# Mutating an antibody Fv against a Eubacteriales carrier domain-containing protein

The target was a carrier domain-containing protein from Eubacteriales.

Target sequence: MDIRLSIMKVLDEMGIYTTDINLKEDIDLTKYIADSIMFISFVVDLEEKLKIEIPDELLQVKNIVSLNGFANSIELLIK

Starting Fv, numbered sequentially along each chain: VH: QVQLVESGGGVVQPGGSLRLSCAASGFTFSDYIMHWVRQVPGKGLEWVAIIRRKGGAQYYADSVQGRFTISRDNSKKTLFLRMNSLRAEDTAVYYCAKALGKTLYYGYWGQGTLVTVSS VL: DIQMTQSPSTLSASVGDRVTITCRASQGVGKKLAWYQQKPGKAPKLLIYKASTLQSGVPSRFSGSGSGTEFTLTITSLQPEDFATYYCQQTLSKLTFGQGTKVEIK

Folding the sequences together gives this model.
Amino acid sequence: MDIRLSIMKVLDEMGIYTTDINLKEDIDLTKYIADSIMFISFVVDLEEKLKIEIPDELLQVKNIVSLNGFANSIELLIK
Amino acid sequence: QVQLVESGGGVVQPGGSLRLSCAASGFTFSDYIMHWVRQVPGKGLEWVAIIRRKGGAQYYADSVQGRFTISRDNSKKTLFLRMNSLRAEDTAVYYCAKALGKTLYYGYWGQGTLVTVSS
Amino acid sequence: DIQMTQSPSTLSASVGDRVTITCRASQGVGKKLAWYQQKPGKAPKLLIYKASTLQSGVPSRFSGSGSGTEFTLTITSLQPEDFATYYCQQTLSKLTFGQGTKVEIK
Repeated sequence: MDIRLSIMKVLDEMGIYTTDINLKEDIDLTKYIADSIMFISFVVDLEEKLKIEIPDELLQVKNIVSLNGFANSIELLIK
Repeated sequence: QVQLVESGGGVVQPGGSLRLSCAASGFTFSDYIMHWVRQVPGKGLEWVAIIRRKGGAQYYADSVQGRFTISRDNSKKTLFLRMNSLRAEDTAVYYCAKALGKTLYYGYWGQGTLVTVSS
Repeated sequence: DIQMTQSPSTLSASVGDRVTITCRASQGVGKKLAWYQQKPGKAPKLLIYKASTLQSGVPSRFSGSGSGTEFTLTITSLQPEDFATYYCQQTLSKLTFGQGTKVEIK
């Protein structure tokens, strides 16, 4: 399961405009998630898609300044 | 059956503080996102605060950021709202709400507790 | 912020009538929309979530439709217990509510 593709799918389903995202480069997700409620809405949808619970420690704005870093942290939760 | 019972409302002066409590029963409290929502009498609804299941992430409406603190004690199945630096515009009925499943919809609501901020 | 505008603000109707309430978002919210019913002195009650999914225990005379920016709540045969105020809420960003629609007895 490619966690980065799952993240992009969730953003697309939320209606967040992502047509300028280049997955060959690391991406700062804070440029696309405009406020704290959009962030929690994104997290809720991602948890449902992946059927996991993301630890609260990972739910800080600093943890989504790197798409690759955030995706790697989630990969370590999944068995 | 889900029950949510708010308490701690009352009359306070501007600049004062209150602590609201919400006693929860009929569900596994620690599994659900919890909310505070308020309604000015005769007016509409406004979201106030959200707290994640384990209590480690909290989110606030701009109107209360820096003044209100949401917290939970999962062992006592209780949700809290500490309100500091209260203003007249904070006068409202405050509802405790449980999320519907793993969504942000307000599936279950308490009956509310009135906070009146008057000079 | 996403503004939610309900119409009408007040609606007069008789038991048995078909009632339609509209909610319009200032920008698209997909299907992230809920409808709540509130009776005087009571807390709101969830009726519809994800724009069209009926909450458990809600009578089938209630239905929701729409996506993006325009949504409707329909009551196909108004009952005496349906006289209440109805609110829509978007859940994409900042959880904003419409201003409400009061359904009154004619």

Nothing here was measured: every structure and every effect on binding is a computed prediction.

## CDR-H3 beside the target's glutamates

The first step mutated heavy Lys102 to Met, and the variant's predicted affinity increased. The lysine had only grazed target Val44, whereas methionine packed against target Glu47 and Glu48, and heavy Tyr59 picked up target Ile37. Lysine might look ideal near glutamates, but it had formed no salt bridge, and a flexible, uncharged chain probably lay more easily along their carbon atoms. Met102 entered the working design.

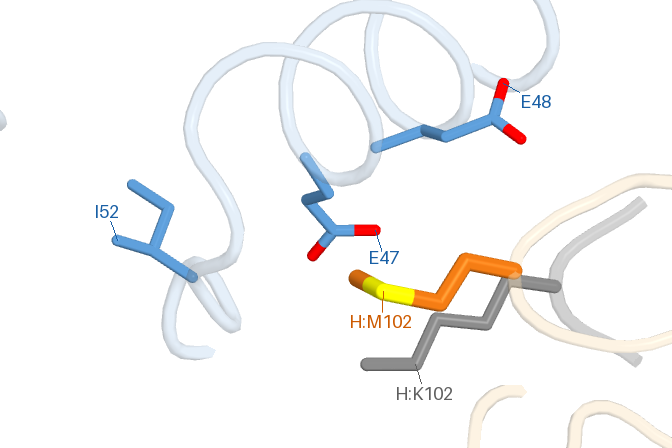
Heavy Lys102 to Met beside target Glu47, Glu48 and Ile52, with the old side chain gray, the new one orange and the target's residues blue. The close-ups each come from a single predicted structure, whose polar contacts are dashed; the text goes by what most predictions agree on, which may be fewer bonds.

Heavy Met102 to Ile seemed to diminish affinity in the model. Isoleucine packed on the same glutamates, so the contacts did not explain the drop, though its stiffer, branched shape may have fitted less well. Methionine stayed.

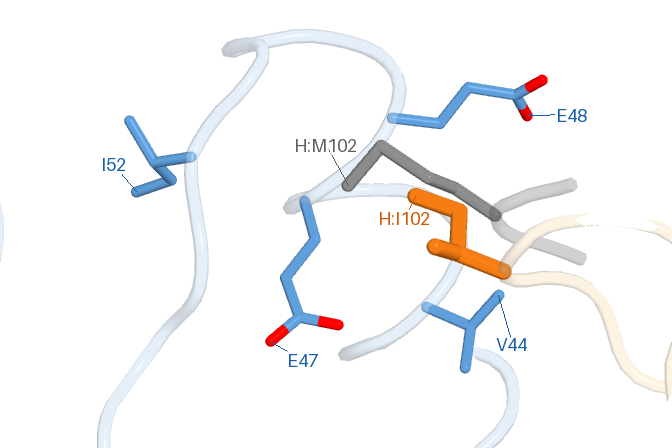
Heavy Met102 to Ile near target Val44, Glu47, Glu48 and Ile52.

## The helix face from target Ile37 to Asp45

For light Leu95 to Ala, in CDR-L3, the predicted binding outlook was negative. Neither residue did more than brush target Ile37, but other contacts shifted: heavy Tyr59 traded target Ile37 for Phe39, heavy Ala57 met target Asp56, and heavy Met102 lost target Glu48. The leucine, which was kept, may have been supporting the surrounding loops.

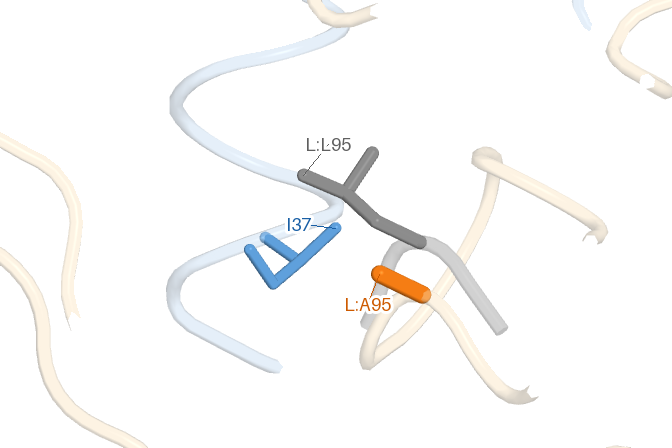
Light Leu95 to Ala next to target Ile37.

Mutating heavy Leu104 to Glu, in CDR-H3, sharply decreased predicted affinity. Leucine had packed on target Ile40, Ser41 and Val44, while glutamate offered only a hydrogen bond to Ser41. Heavy Ala57 also lost its backbone hydrogen bond to target Asp56, and heavy Met102 lost target Glu48. Burying a charge on this mostly nonpolar patch was probably costly.

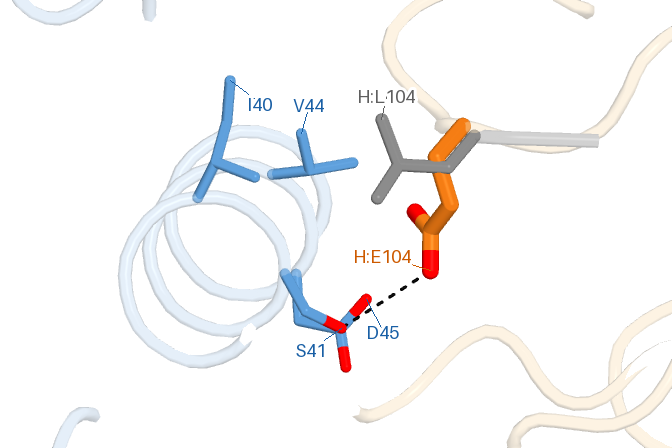
Heavy Leu104 to Glu among target Ile40, Ser41, Val44 and Asp45.

The light Lys32 to Arg variant, in CDR-L1, had lower predicted affinity. Arginine preserved the lysine's packing on target Met14, hydrogen bond to Ser41 and salt bridge with Asp45, and added packing on Ser41. The only lost contact was between heavy Met102 and target Glu48, so the cause was unclear. Lysine remained.

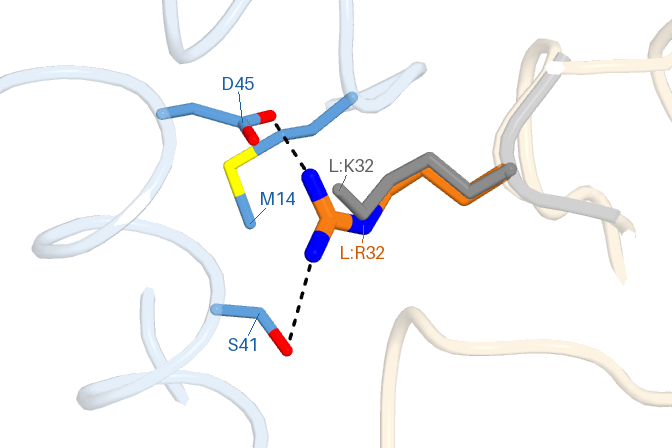
Light Lys32 to Arg with target Met14, Ser41 and Asp45.

Heavy Leu104 to Phe appeared to weaken modelled binding severely. The ring still packed on target Ile40, Ser41 and Val44, but heavy Met102 came away from both glutamates and heavy Ala57 lost its hydrogen bond to target Asp56. Together with the glutamate result, this suggested a site that needed leucine's size as well as its nonpolar character.

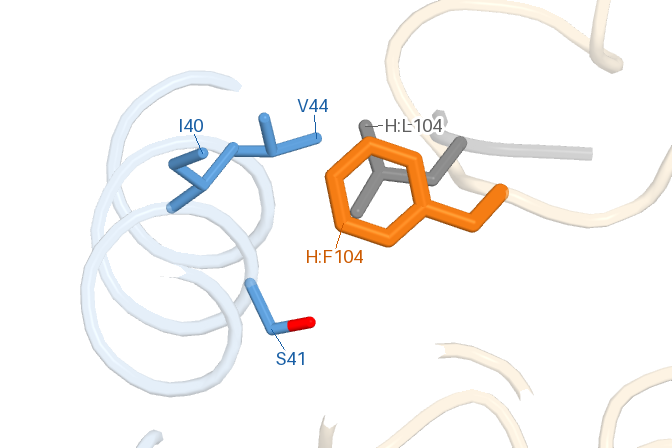
Heavy Leu104 to Phe against target Ile40, Ser41 and Val44.

## CDR-H2 and the light-chain loops

With heavy Gly55 to Phe, in CDR-H2, the predicted outlook was neutral. Both residues lay at the fringe of target Asp56, and the ring found nothing to pack on. The working design kept glycine.

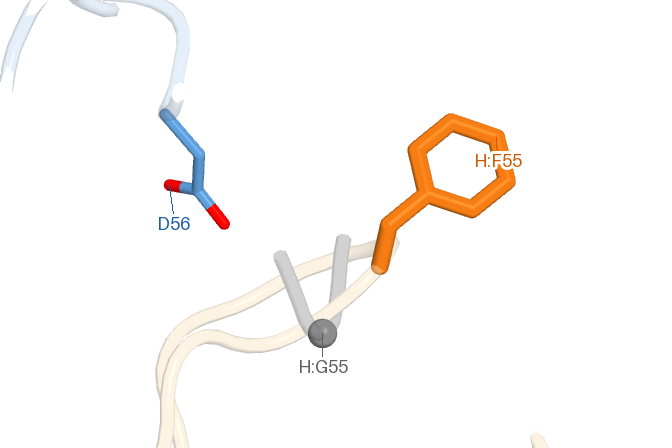
Heavy Gly55 to Phe near target Asp56.

Introducing light Lys94 to Tyr, in CDR-L3, raised predicted affinity. Lysine had packed on target Asp35 and Ile37 without forming a salt bridge, and tyrosine packed on Ile37 alone in this comparison. With no new contact to credit, a plausible reading was that an aromatic ring covered the isoleucine better than a charged chain did. Tyr94 was carried forward.

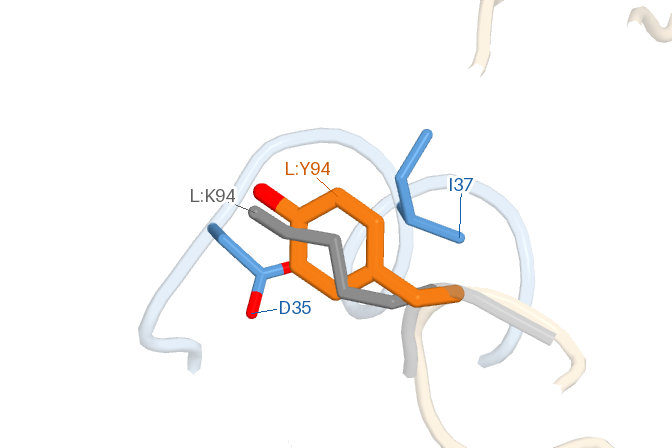
Light Lys94 to Tyr beside target Asp35 and Ile37.

The light Lys50 to Arg variant, in CDR-L2, maintained its predicted affinity. The salt bridge moved from target Glu48 to Glu13, and heavy Met102 gained a backbone hydrogen bond to Glu48. One acidic partner was apparently about as good as the other, and lysine stayed.

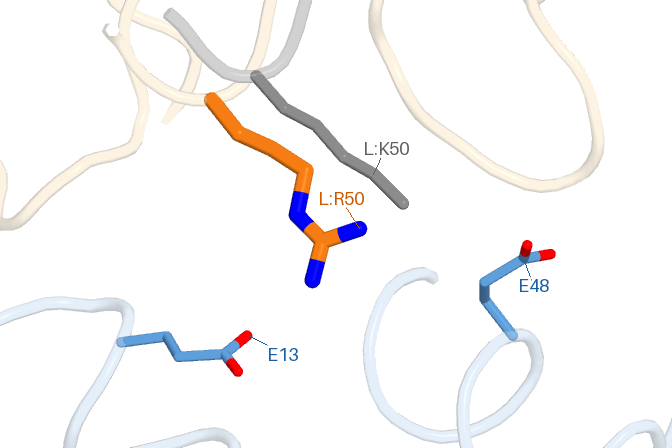
Light Lys50 to Arg with target Glu13 and Glu48.

Light Leu92 to Ser, in CDR-L3, seemed to cut modelled affinity steeply. Leucine had packed on target Met14 and Met38 while its backbone hydrogen-bonded to Ser41; serine only hydrogen-bonded to the Met14 backbone. Also lost were the light Lys32 bond to target Ser41, heavy Tyr59 packing on target Ile37 and the heavy Lys54 salt bridge with target Glu53. The leucine, probably a hydrophobic anchor for the wider interface, was retained.

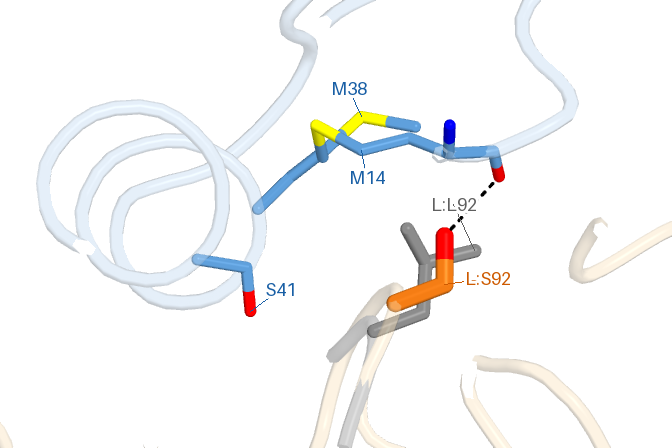
Light Leu92 to Ser among target Met14, Met38 and Ser41.

For heavy Arg53 to Gln, in CDR-H2, the computed outlook was positive. Glutamine kept the packing on target Glu53 but gave up the salt bridge, while heavy Arg52 gained packing on target Asp56. Since heavy Lys54 already paired with Glu53, the arginine may have been redundant, and removing it may have eased repulsion among consecutive positive residues. Gln53 joined the working design.

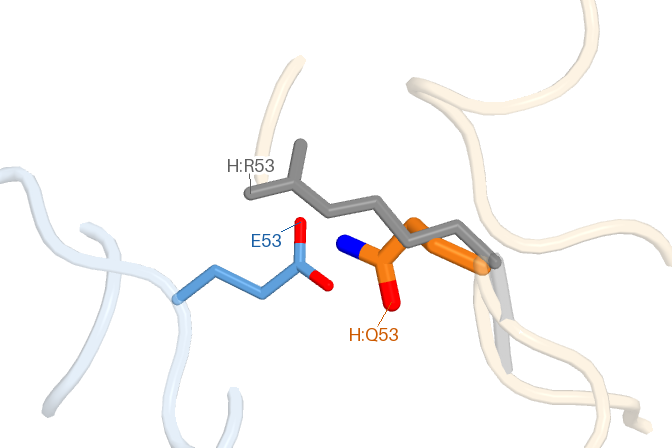
Heavy Arg53 to Gln next to target Glu53.

Changing light Lys31 to Ser, in CDR-L1, left predicted affinity essentially unchanged. Lysine had scarcely reached target Glu13, and with serine the two backbones formed a hydrogen bond. That brought no clear benefit, so the mutation was not adopted.

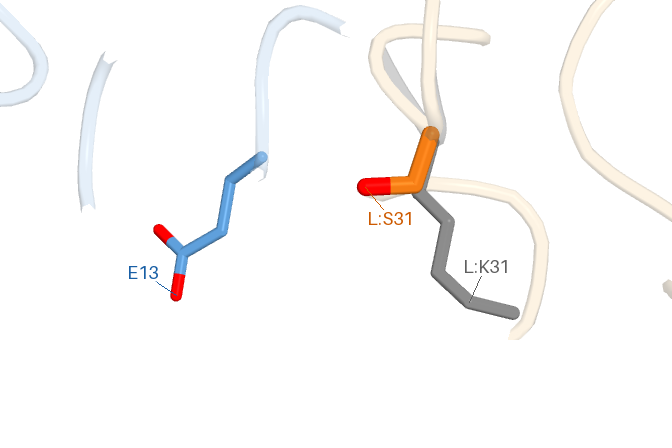
Light Lys31 to Ser near target Glu13.

The light Thr53 to Asn variant, in CDR-L2, also held its predicted affinity. Neither residue made steady contact with the target, which likely explained the indifference, and threonine stayed.

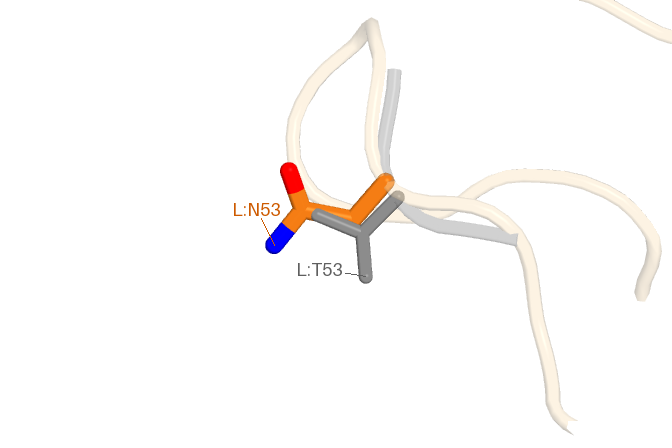
Light Thr53 to Asn, with no target residue close enough to be drawn.

Heavy Arg52 to Leu, in CDR-H2, appeared to reduce modelled affinity drastically. Arginine had formed salt bridges with target Glu47 and Asp56, hydrogen-bonded to the Ile54 backbone and packed on Asp56 and Leu59. Leucine only packed on target Ile40 and Leu59, and heavy Gln53 lost target Glu53. New packing by heavy Lys54, heavy Leu104 and light Leu95 apparently could not replace that polar network, so arginine remained.

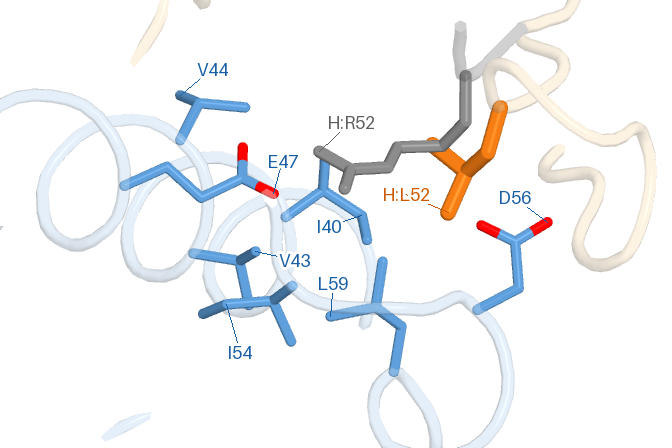
Heavy Arg52 to Leu among target Ile40, Glu47, Ile54, Asp56 and Leu59.

The predicted outlook for heavy Lys54 to Arg, in the same loop, was neutral. Either residue formed the salt bridge with target Glu53, suggesting that the shape of the positive group mattered little here. Lysine was kept.

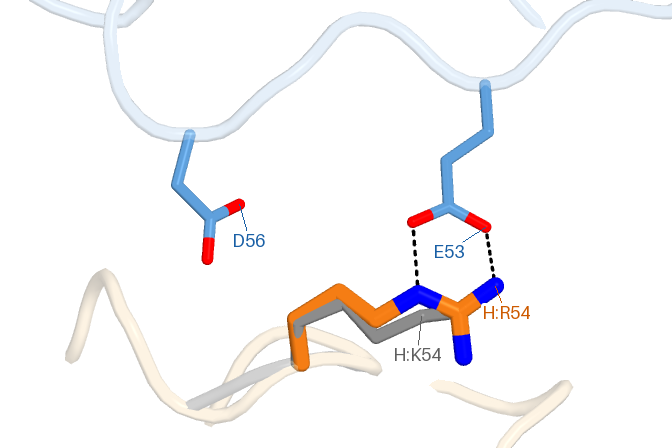
Heavy Lys54 to Arg with target Glu53 and Asp56.

Introducing light Gly30 to Asp, in CDR-L1, lowered predicted affinity. Glycine had skimmed target Glu13, Met14 and Gly15, whereas aspartate packed against Glu13, bringing like charges together. Heavy Arg52 gained target Ile40, but light Leu92 and Ser93 lost target Met38, and Ser93 lost its hydrogen bond to target Asp35. Repulsion or added bulk may have displaced CDR-L3, and glycine stayed.

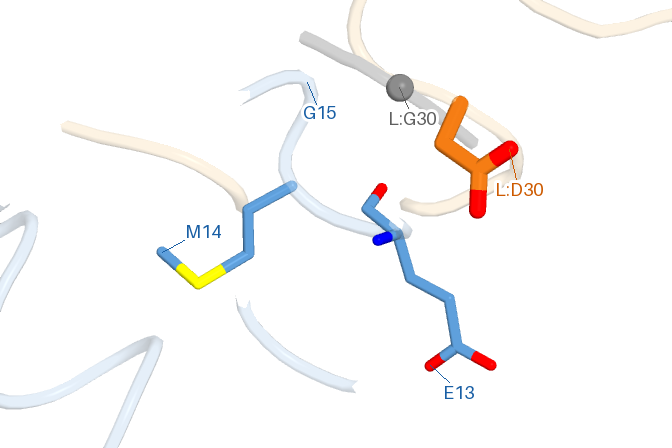
Light Gly30 to Asp beside target Glu13, Met14 and Gly15.

The heavy Tyr59 to Trp variant, in CDR-H2, had about the same predicted affinity. Tryptophan kept the packing on target Ser36, Ile37 and Ile40 and added a hydrogen bond to the Ser36 backbone, while heavy Leu104 gained Ile40. Tyrosine presumably covered this patch well enough already, and it was retained.

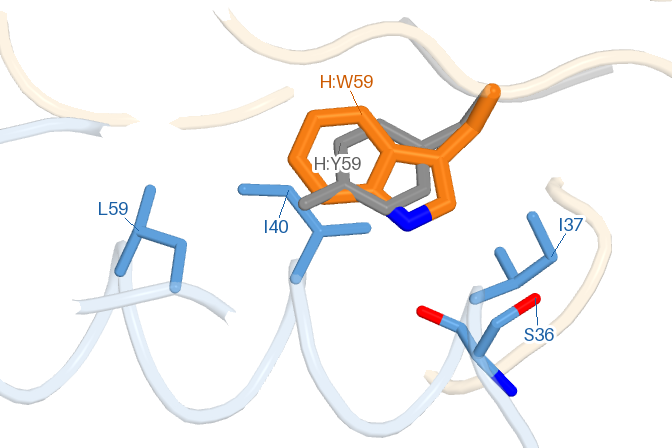
Heavy Tyr59 to Trp against target Ser36, Ile37, Ile40 and Leu59.

## The whole interface

The best design carried heavy Lys102 to Met, light Lys94 to Tyr and heavy Arg53 to Gln. Its predicted binding was far better than the starting design's, and its interface was modelled with confidence.

Final sequence: VH: QVQLVESGGGVVQPGGSLRLSCAASGFTFSDYIMHWVRQVPGKGLEWVAIIRQKGGAQYYADSVQGRFTISRDNSKKTLFLRMNSLRAEDTAVYYCAKALGMTLYYGYWGQGTLVTVSS VL: DIQMTQSPSTLSASVGDRVTITCRASQGVGKKLAWYQQKPGKAPKLLIYKASTLQSGVPSRFSGSGSGTEFTLTITSLQPEDFATYYCQQTLSYLTFGQGTKVEIK

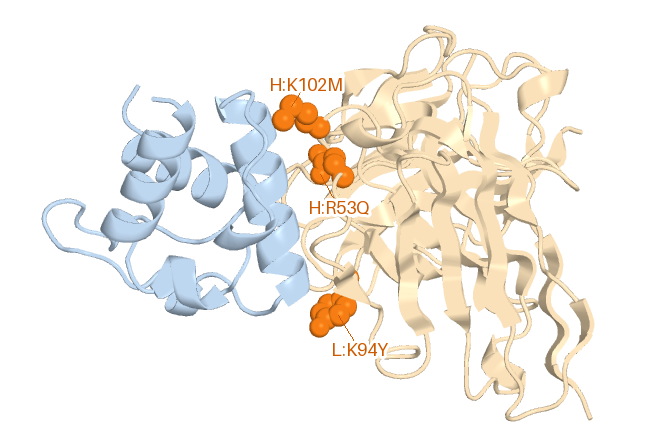
The final complex, with the target pale blue, the binder pale orange and the side chains that differ from the start as orange spheres.

The predictions favored a nonpolar core: heavy Leu104 on target Ser41 and Val44, light Leu92 on target Met14 and Met38, and aromatic residues at light 94 and heavy 59 around target Ile37. Positive charge was favored where it made specific pairings, above all heavy Arg52 with target Glu47 and Asp56, and also light Lys32 with target Asp45. Lysine and arginine served about equally at heavy 54 and light 50.

Acidic as the target was, more positive charge was not always better, since every retained mutation removed one. The models preferred flexible methionine at heavy 102, neutral glutamine at heavy 53 and tyrosine at light 94. They argued against charge or an aromatic ring at heavy 104, a small polar residue at light 92, leucine at heavy 52, alanine at light 95, aspartate at light 30, and even the mild swaps to isoleucine at heavy 102 and arginine at light 32.